Design review of a nanobody against S-adenosylmethionine decarboxylase

The surface of S-adenosylmethionine decarboxylase covered by the starting nanobody took in one face of a helix, the loop after it and the adjoining strand. It offered a mixture of charged side chains, hydrophobic side chains and exposed backbone.

Target sequence: MIYHKHLLVNAKVNNPINTEESGIEFLKNLVNQINMKIIKGPFASYVDAPGNRGLTAIVMIETSHIAFHIWDELDPALIQFDLYTCGQLDLDAVLKTFGSQFDIKEIDWVLFDRESGFVVEAQSS

Starting nanobody: QVQLVESGGGLVQAGGSLRLSCAASGFIFSKGFLRWYRQAPGKEREWVAAIFVGDGSAYYADSVKGRFTISRDNAKNTVYLQMNSLKPEDTAVYYCNVLQIYRGEKSKNYWGQGTQVTVSA

Predicted complex (target, then binder):
């Protein structure tokens, strides 16, 4: 069966990732925890420009992609995360990986089924 | 509504042990994080340990690894922090915290009242 899952996560955290190596390591660990396979990357870039400091990281997986952005000039820092997959998604493993990596102050997420539009399959609120 | 009650704090000599308890209600123990934080006077609250209550995976701050153990008892709806080889720098108010991330409401941090741990030299 081919799925069309799109997970979006908005999180505010006290201990952001701020090095390219750590962003790459996070994505490698996440892909392993959700039993997916990396095809390209991960790749990461840190922008050290006042007012826009932050990390972007992305990986191509066999079933599509994962990306995130962290703005660490905010207190708490803001994470925007997206994961698209045409395979099954272990949502609990994704959220567990976030909770184990980050000191989360706030988190919101929505999981879409995108086969026939934008249908909310599950959400935090 | 999530409600958290810590107990088990007290005065102990350096090298001693204490076990803190956090009784939780209004929390679904099958999915979520229960965490321990501590705050010493004049310092910021710091994370100590966490447990993912779905599978019991435990995580620790470097300063307590090998000395502290977080565990749970689902039948009693309770999580524990076993603190061994205590040091004077472990002196703090210890707070139990729940992070709800699997409900139909915005995620929230819920905090207990705290329990004092004092480690004498």
């Amino acid at each position: 069966m081919i799925y069309h899952k799109h997970l979006l996560v908005n999180a505010k955290v006290n201990n952001p990732i701020n090095t390219e190596e750590s962003g790459i390591e996070f994505l490698k660990n996440l892909v392993n925890q959700i039993n997916m396979k990396i095809i390209k990357g991960p790749f990461a870039s840190y922008v050290d420009a006042p007012g826009n400091r932050g990390l972007t990281a992305i990986v191509m997986i066999e079933t599509s992609h994962i990306a995130f952005h962290i703005w660490d000039e905010l207190d708490p820092a803001l994470i925007q995360f997206d994961l698209y997959t045409c395979g099954q998604l272990d949502l609990d493993a994704v959220l567990k990986t976030f909770g184990s990596q980050f000191d989360i102050k706030e988190i919101d997420w929505v999981l879409f089924d995108r086969e026939s539009g934008f249908v909310v399959e599950a959400q935090s609120s | 509504q999530v409600q958290l009650v810590e107990s088990g704090g007290g005065l102990v000599q350096a090298g001693g042990s204490l076990r803190l308890s956090c009784a939780a209600s209004g929390f679904i123990f099958s999915k979520g994080f229960l965490r321990w934080y501590r705050q010493a006077p004049g310092k910021e609250r710091e994370w100590v340990a966490a447990i993912f209550v779905g599978d019991g995976s435990a995580y620790y701050a470097d300063s307590v690894k090998g000395r502290f153990t977080i565990s749970r008892d689902n039948a009693k709806n309770t999580v524990y922090l076993q603190m061994n080889s205590l040091k004077p720098e472990d002196t703090a108010v210890y707070y139990c915290n729940v992070l709800q991330i699997y409900r139909g409401e915005k995620s929230k941090n819920y905090w207990g009242q705290g329990t004092q741990v004092t480690v004498s030299a």

All structures and binding outcomes here were computed, and none was measured in an experiment. Residues are numbered sequentially along each chain, without an antibody numbering scheme.

At the start, the target's K96 was surrounded by binder residues: F33 and F52 lay against it, D55 formed a salt bridge and S57 a hydrogen bond. Along the same helix, binder K31 paired with target D92, and binder Y59 rested on target S100. Binder R35 and Y37 held the target's D103 in the loop, while L99, I101 and N109 of CDR3 worked along the loop and strand. Each variant was made from the best design so far, called the template, and compared with it.

The D55->E variant was predicted to be a weaker binder than the template. In place of the salt bridge from this CDR2 residue to target K96, there was no reliable placement of the nanobody at all. Glutamate keeps the charge but adds a methylene, which suggests that reach mattered as well as charge. The starting design remained the template.

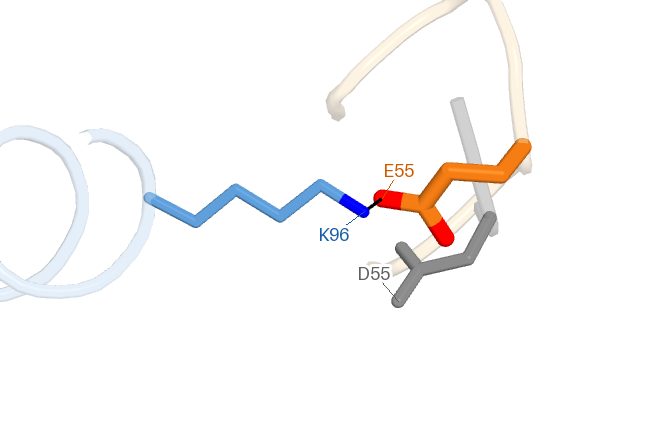
Binder D55->E beside target K96, with the old side chain in gray, the new one in orange and the target residue in blue. These views use one predicted model apiece and draw its polar contacts as dashes; only those that persist from model to model count as bonds in the text.

K31->L + E105->R + N109->L was predicted to improve binding, and this variant became the template. In CDR1, L31 gave up the salt bridge to target D92 but lay against both D92 and L95. In CDR3, L109 traded hydrogen bonds to the target backbone for packing against target K105. Binder R105 made a backbone-to-backbone hydrogen bond with target S124, where the glutamate had made no lasting contact.

The neighbors adjusted too. Binder G104 bonded to the backbone of target Q123 and binder R103 paired with target D92 while leaning on W109, although binder I101 lost its backbone bond to that tryptophan. The gain plausibly came from CDR3 settling along the target's C-terminal residues, but this variant alone could not apportion it among the mutations.

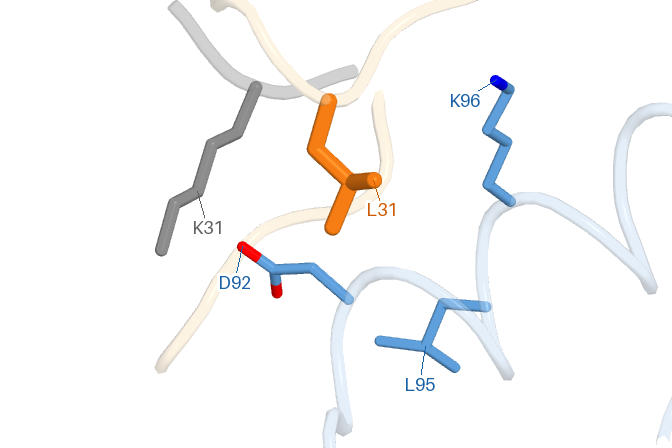
Binder K31->L with target D92, L95 and K96.

With Y59->H + G104->V, the nanobody ranked far below the template in predicted binding. Binder Y59 had covered target S100 and binder G104 had bonded to the backbone of target Q123, whereas the variant could not be placed with confidence. Histidine is smaller and more polar than tyrosine, and valine cannot adopt many of the backbone shapes open to glycine, so either could have been responsible.

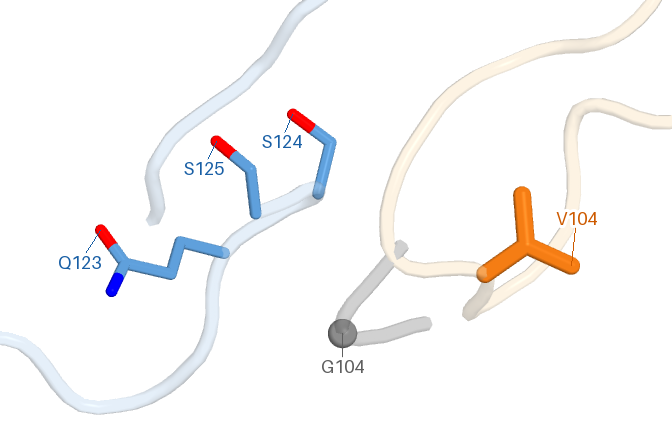
Binder G104->V near target Q123, S124 and S125, with the variant laid onto the template's pose.

Put simply, F52->G + R105->M was predicted to make the binder stick to the target much less tightly. No dependable complex emerged. Glycine removed the CDR2 ring that had lain against target K96, and methionine removed a charge from CDR3. Since binder R105 had held target S124 through its backbone, which methionine shares, the missing ring is the likelier cause, though it was not isolated.

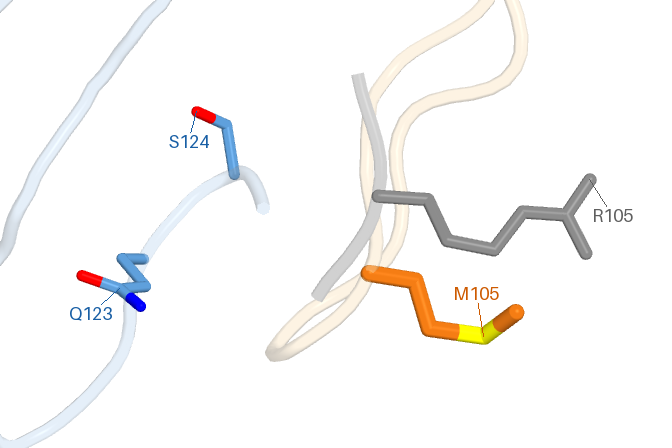
Binder R105->M with target Q123 and S124.

The F33->T + L109->Q variant was computed to be a far weaker binder than the template. Binder F33 had spread across target K96, G99 and S100, and binder L109 had lain against target K105; with polar replacements, the binding mode became uncertain. A glycine in a helix leaves a shallow spot that suits a flat ring, and threonine may have been too small to cover it. The loss of the leucine could also have contributed.

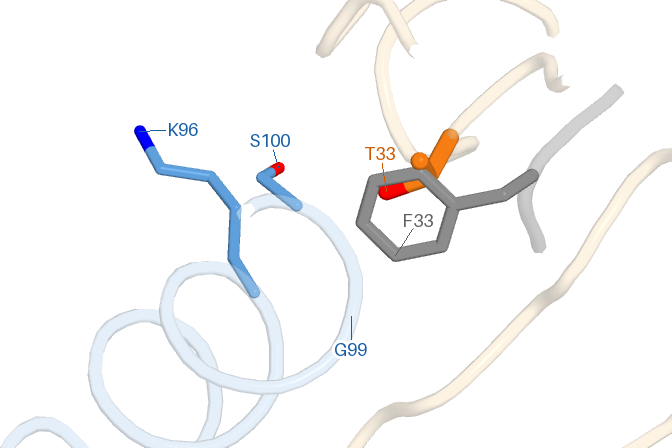
Binder F33->T with target K96, G99 and S100.

F33->L + D55->Q + R103->W was expected to impair binding severely. Together these mutations removed the ring over target G99 and the charges behind the salt bridges to target K96 and D92, and no convincing arrangement took their place. Lost charge pairing is a reasonable explanation, but it could not be separated from the changes in shape.

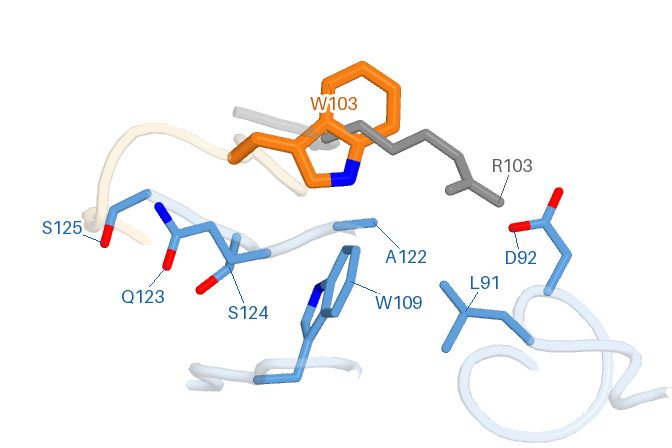
Binder R103->W near target D92, W109 and Q123, with the variant laid onto the template's pose.

With S57->T + L99->Q, the design fell far below the template in modelled binding. Binder S57 had hydrogen-bonded to target K96 and binder L99 had touched target I104, but the variant's contacts could not be established. Threonine keeps the hydroxyl while adding a methyl that might crowd the site, and glutamine would put a polar amide against a hydrophobic side chain.

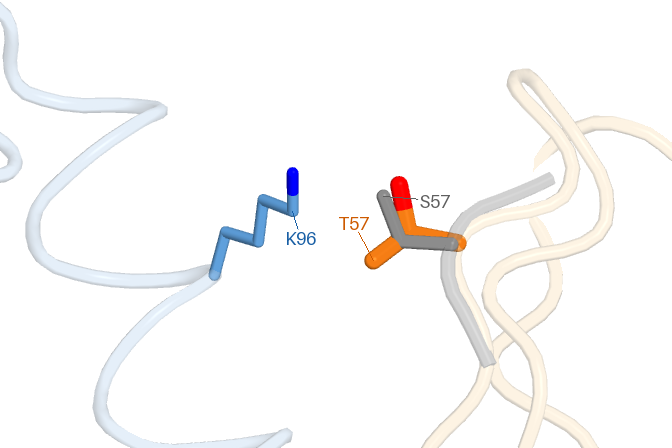
Binder S57->T beside target K96, with the variant laid onto the template's pose.

D55->T was expected to make the binder hold the target much less tightly. Threonine cannot form the aspartate's salt bridge to target K96, and the nanobody no longer had a well-defined position. Taken with the glutamate variant, this single mutation suggested that the site needed a side chain both short and negatively charged.

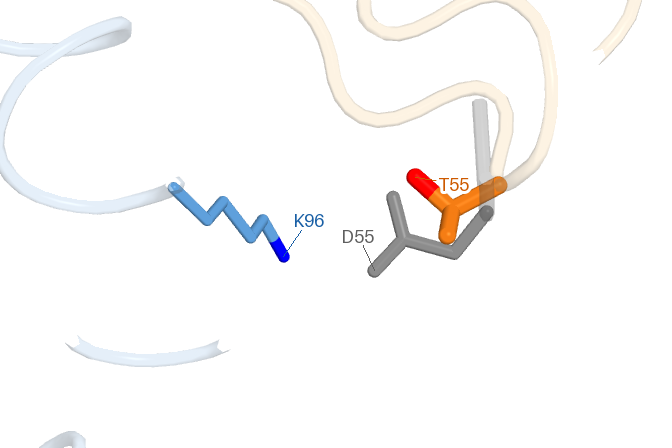
Binder D55->T beside target K96, with the variant laid onto the template's pose.

The L109->N variant was predicted to be a much weaker binder than the template. It restored the starting residue in place of the leucine that lay against target K105, yet no trustworthy complex resulted. The leucine therefore appeared important in this template, perhaps through nonpolar contact with the lysine's carbon chain. Asparagine had bonded to the target backbone in the starting design, so its effect probably depended on the surrounding mutations.

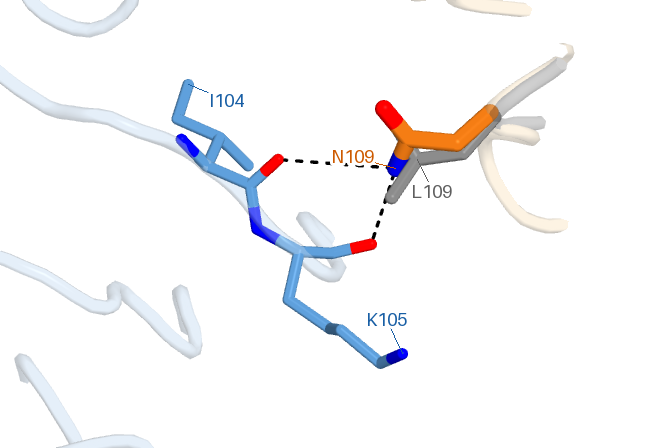
Binder L109->N with target I104 and K105.

D55->Y + R105->N was computed to weaken binding greatly. The old residues had supplied the salt bridge to target K96 and a backbone bond to target S124, and the variant found no clear seat on the target. A bulky, neutral residue at binder position 55 fitted the pattern of earlier losses there, although the asparagine may have added to the damage.

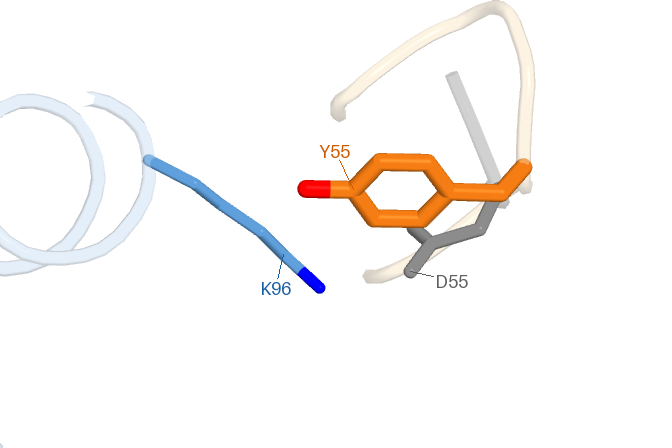
Binder D55->Y beside target K96, with the variant laid onto the template's pose.

With R103->I, the nanobody ranked far below the template in expected binding. The arginine had done two jobs, pairing with target D92 and lying against target W109, and without it the complex was poorly defined. Isoleucine is uncharged, shorter and branched near the backbone, so it presumably could not span both partners.

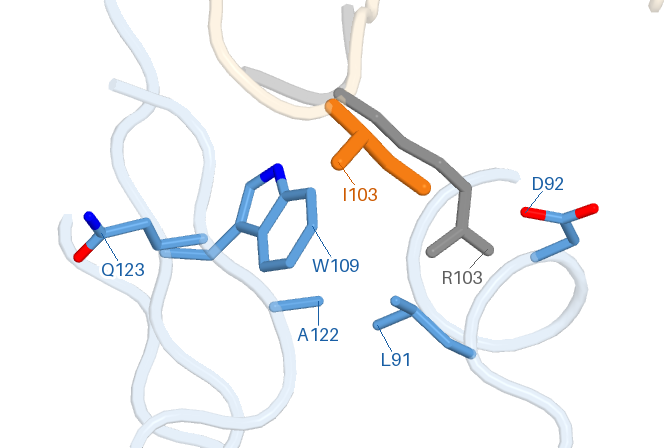
Binder R103->I with target L91, D92 and W109.

In plain terms, Y102->P was predicted to make the binder stick more tightly, and it was carried forward. The tyrosine had only grazed target W109 and S124, and the proline only brushed S124, so the contacts did not explain the gain. Proline restricts the backbone and may have steadied CDR3 in a suitable shape.

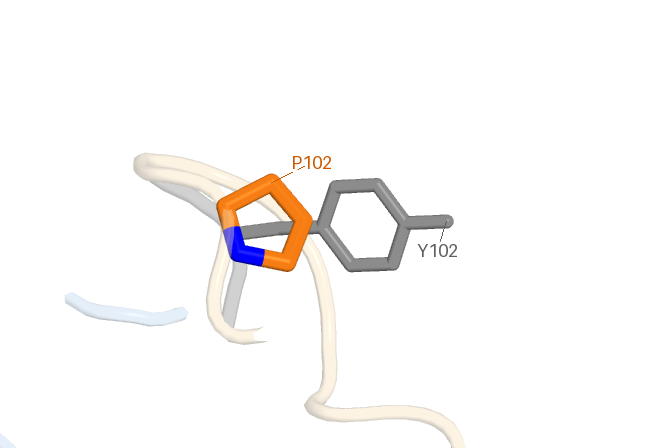
Binder Y102->P, with no target residue near enough to be drawn.

The G32->S + L99->F variant was computed to be a stronger binder than the template and replaced it. Binder position 32 made no lasting target contact before or after, while F99 met target I104 as the leucine had. Nearby, binder P102 now lay against target I107 and made a backbone hydrogen bond to target W109. Binder I101 moved from target I107 to L95, and binder S107 lost a bond to the backbone of target I107. The larger ring may have reseated CDR3, though an indirect effect of the serine could not be excluded.

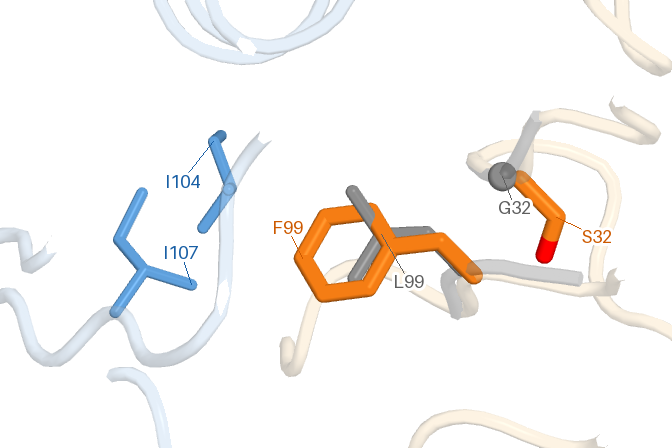
Binder G32->S + L99->F with target I104 and I107.

G56->D + I101->F was predicted to strengthen binding, and both mutations were kept. Where binder I101 had reached only target L95, the phenylalanine touched L95, I104 and I107, and binder F99 extended its contact to target I107. The two rings seemed to fill the hydrophobic patch between helix and strand more completely. Binder position 56 had no steady target contact in either form, which points toward F101 without proving it responsible.

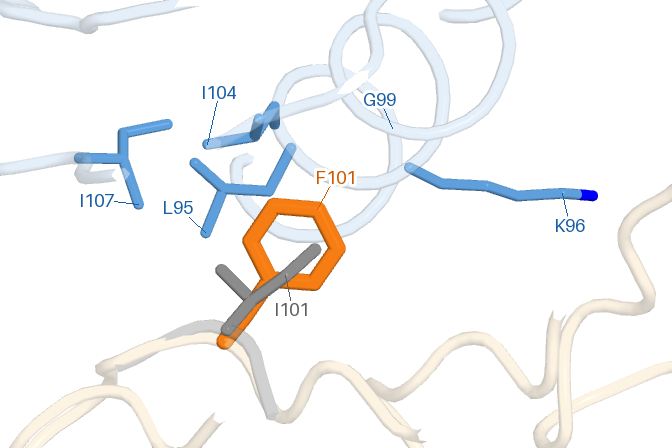
Binder I101->F with target L95, I104 and I107.

With L31->M + F101->W + P102->A, the nanobody ranked far below the template in computed binding. Binder M31 touched target D92 just as the leucine had, but binder W101 left target I104 and I107 for a position against L95 and K96. Binder A102 kept neither the proline's packing nor its backbone bond to target W109. Although binder L109 regained contact with target K105, the salt bridges to target D92 and D103 were lost, as was the bond from binder S57 to target K96. The disturbance thus reached well beyond the mutated residues.

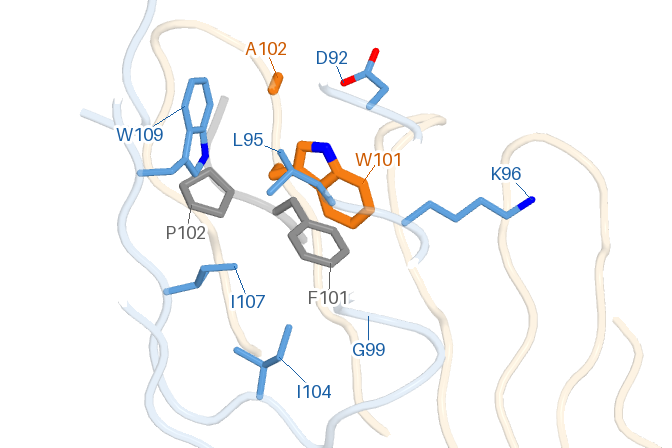
Binder F101->W + P102->A with target L95, K96, I104, I107 and W109.

Put simply, F101->W + P102->Y was expected to make the binder stick far less tightly. The tryptophan again missed target I104 and I107, lying along target D92, L95 and K96 and hydrogen-bonding to D92, while binder Y102 made no stable contact. The nanobody shifted, binder R103 came off target W109, and binder G104 and R105 lost their backbone bonds to target S124. Tryptophan may have been too large for the hydrophobic patch, but both variants carrying it also lacked the proline, so the causes could not be separated.

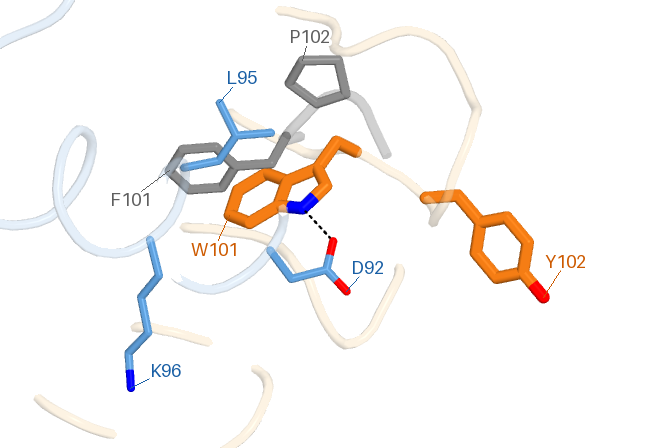
Binder F101->W + P102->Y with target D92, L95 and K96, the template laid onto the variant's pose.

The F33->L + F52->R + Y59->S variant was predicted to be a far weaker binder than the template. It stripped away the aromatic side chains that had covered target K96, G99 and S100, and no credible complex remained. Leucine and serine offer less surface, and arginine would bring a positive charge close to the target's lysine. Any of these could have contributed.

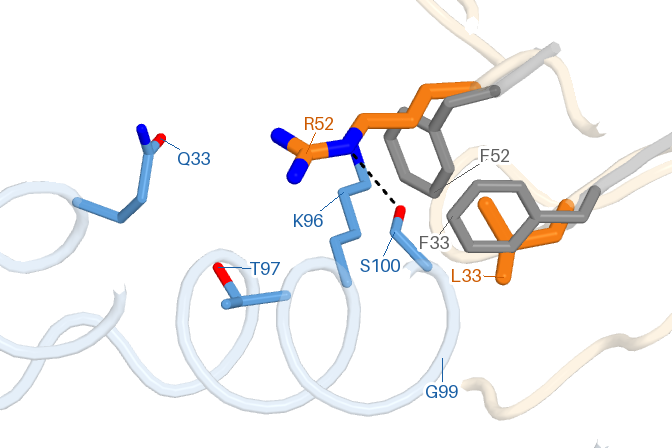
Binder F33->L + F52->R with target K96, G99 and S100.

The best design overall carried K31->L + G32->S + G56->D + L99->F + I101->F + Y102->P + E105->R + N109->L. It ranked far above the starting nanobody in predicted binding, and its interface was modelled with confidence.

Final nanobody: QVQLVESGGGLVQAGGSLRLSCAASGFIFSLSFLRWYRQAPGKEREWVAAIFVGDDSAYYADSVKGRFTISRDNAKNTVYLQMNSLKPEDTAVYYCNVFQFPRGRKSKLYWGQGTQVTVSA

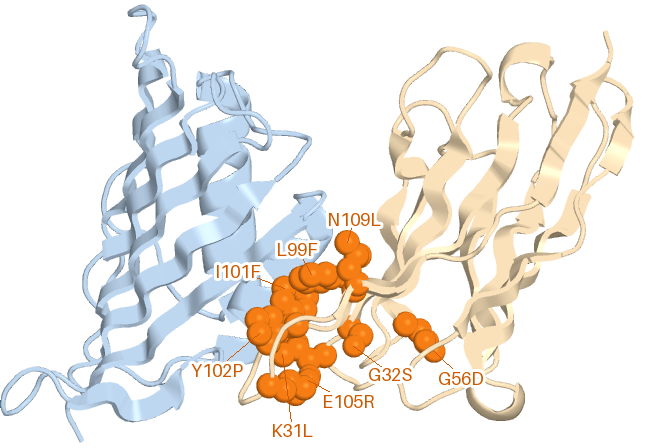
The whole final complex, with the target in pale blue, the binder in pale orange and the side chains that differ from the start as orange spheres.

On the target's helix, the predictions favored aromatic cover from binder F33, F52 and Y59, with a short acid at position 55 and a small hydroxyl at 57 meeting target K96. They also favored complementary charges on either side: binder R103 for target D92, and binder R35, supported by Y37, for target D103, although R35 and Y37 were never varied. Over target L95, I104 and I107, the preferred CDR3 had phenylalanines at 99 and 101, followed by proline at 102 and a G104 and R105 backbone able to bond with target S124. Leucine was favored over asparagine at binder 109, despite making no steady contact in the final complex.

The clearest things to avoid, on these predictions, were lengthening or neutralizing binder D55 and replacing binder R103 with a hydrophobic residue. Combined mutations also argued against removing the rings over the helix, putting a polar residue at binder 99, branching at 104, or introducing tryptophan at 101 while giving up the proline beside it.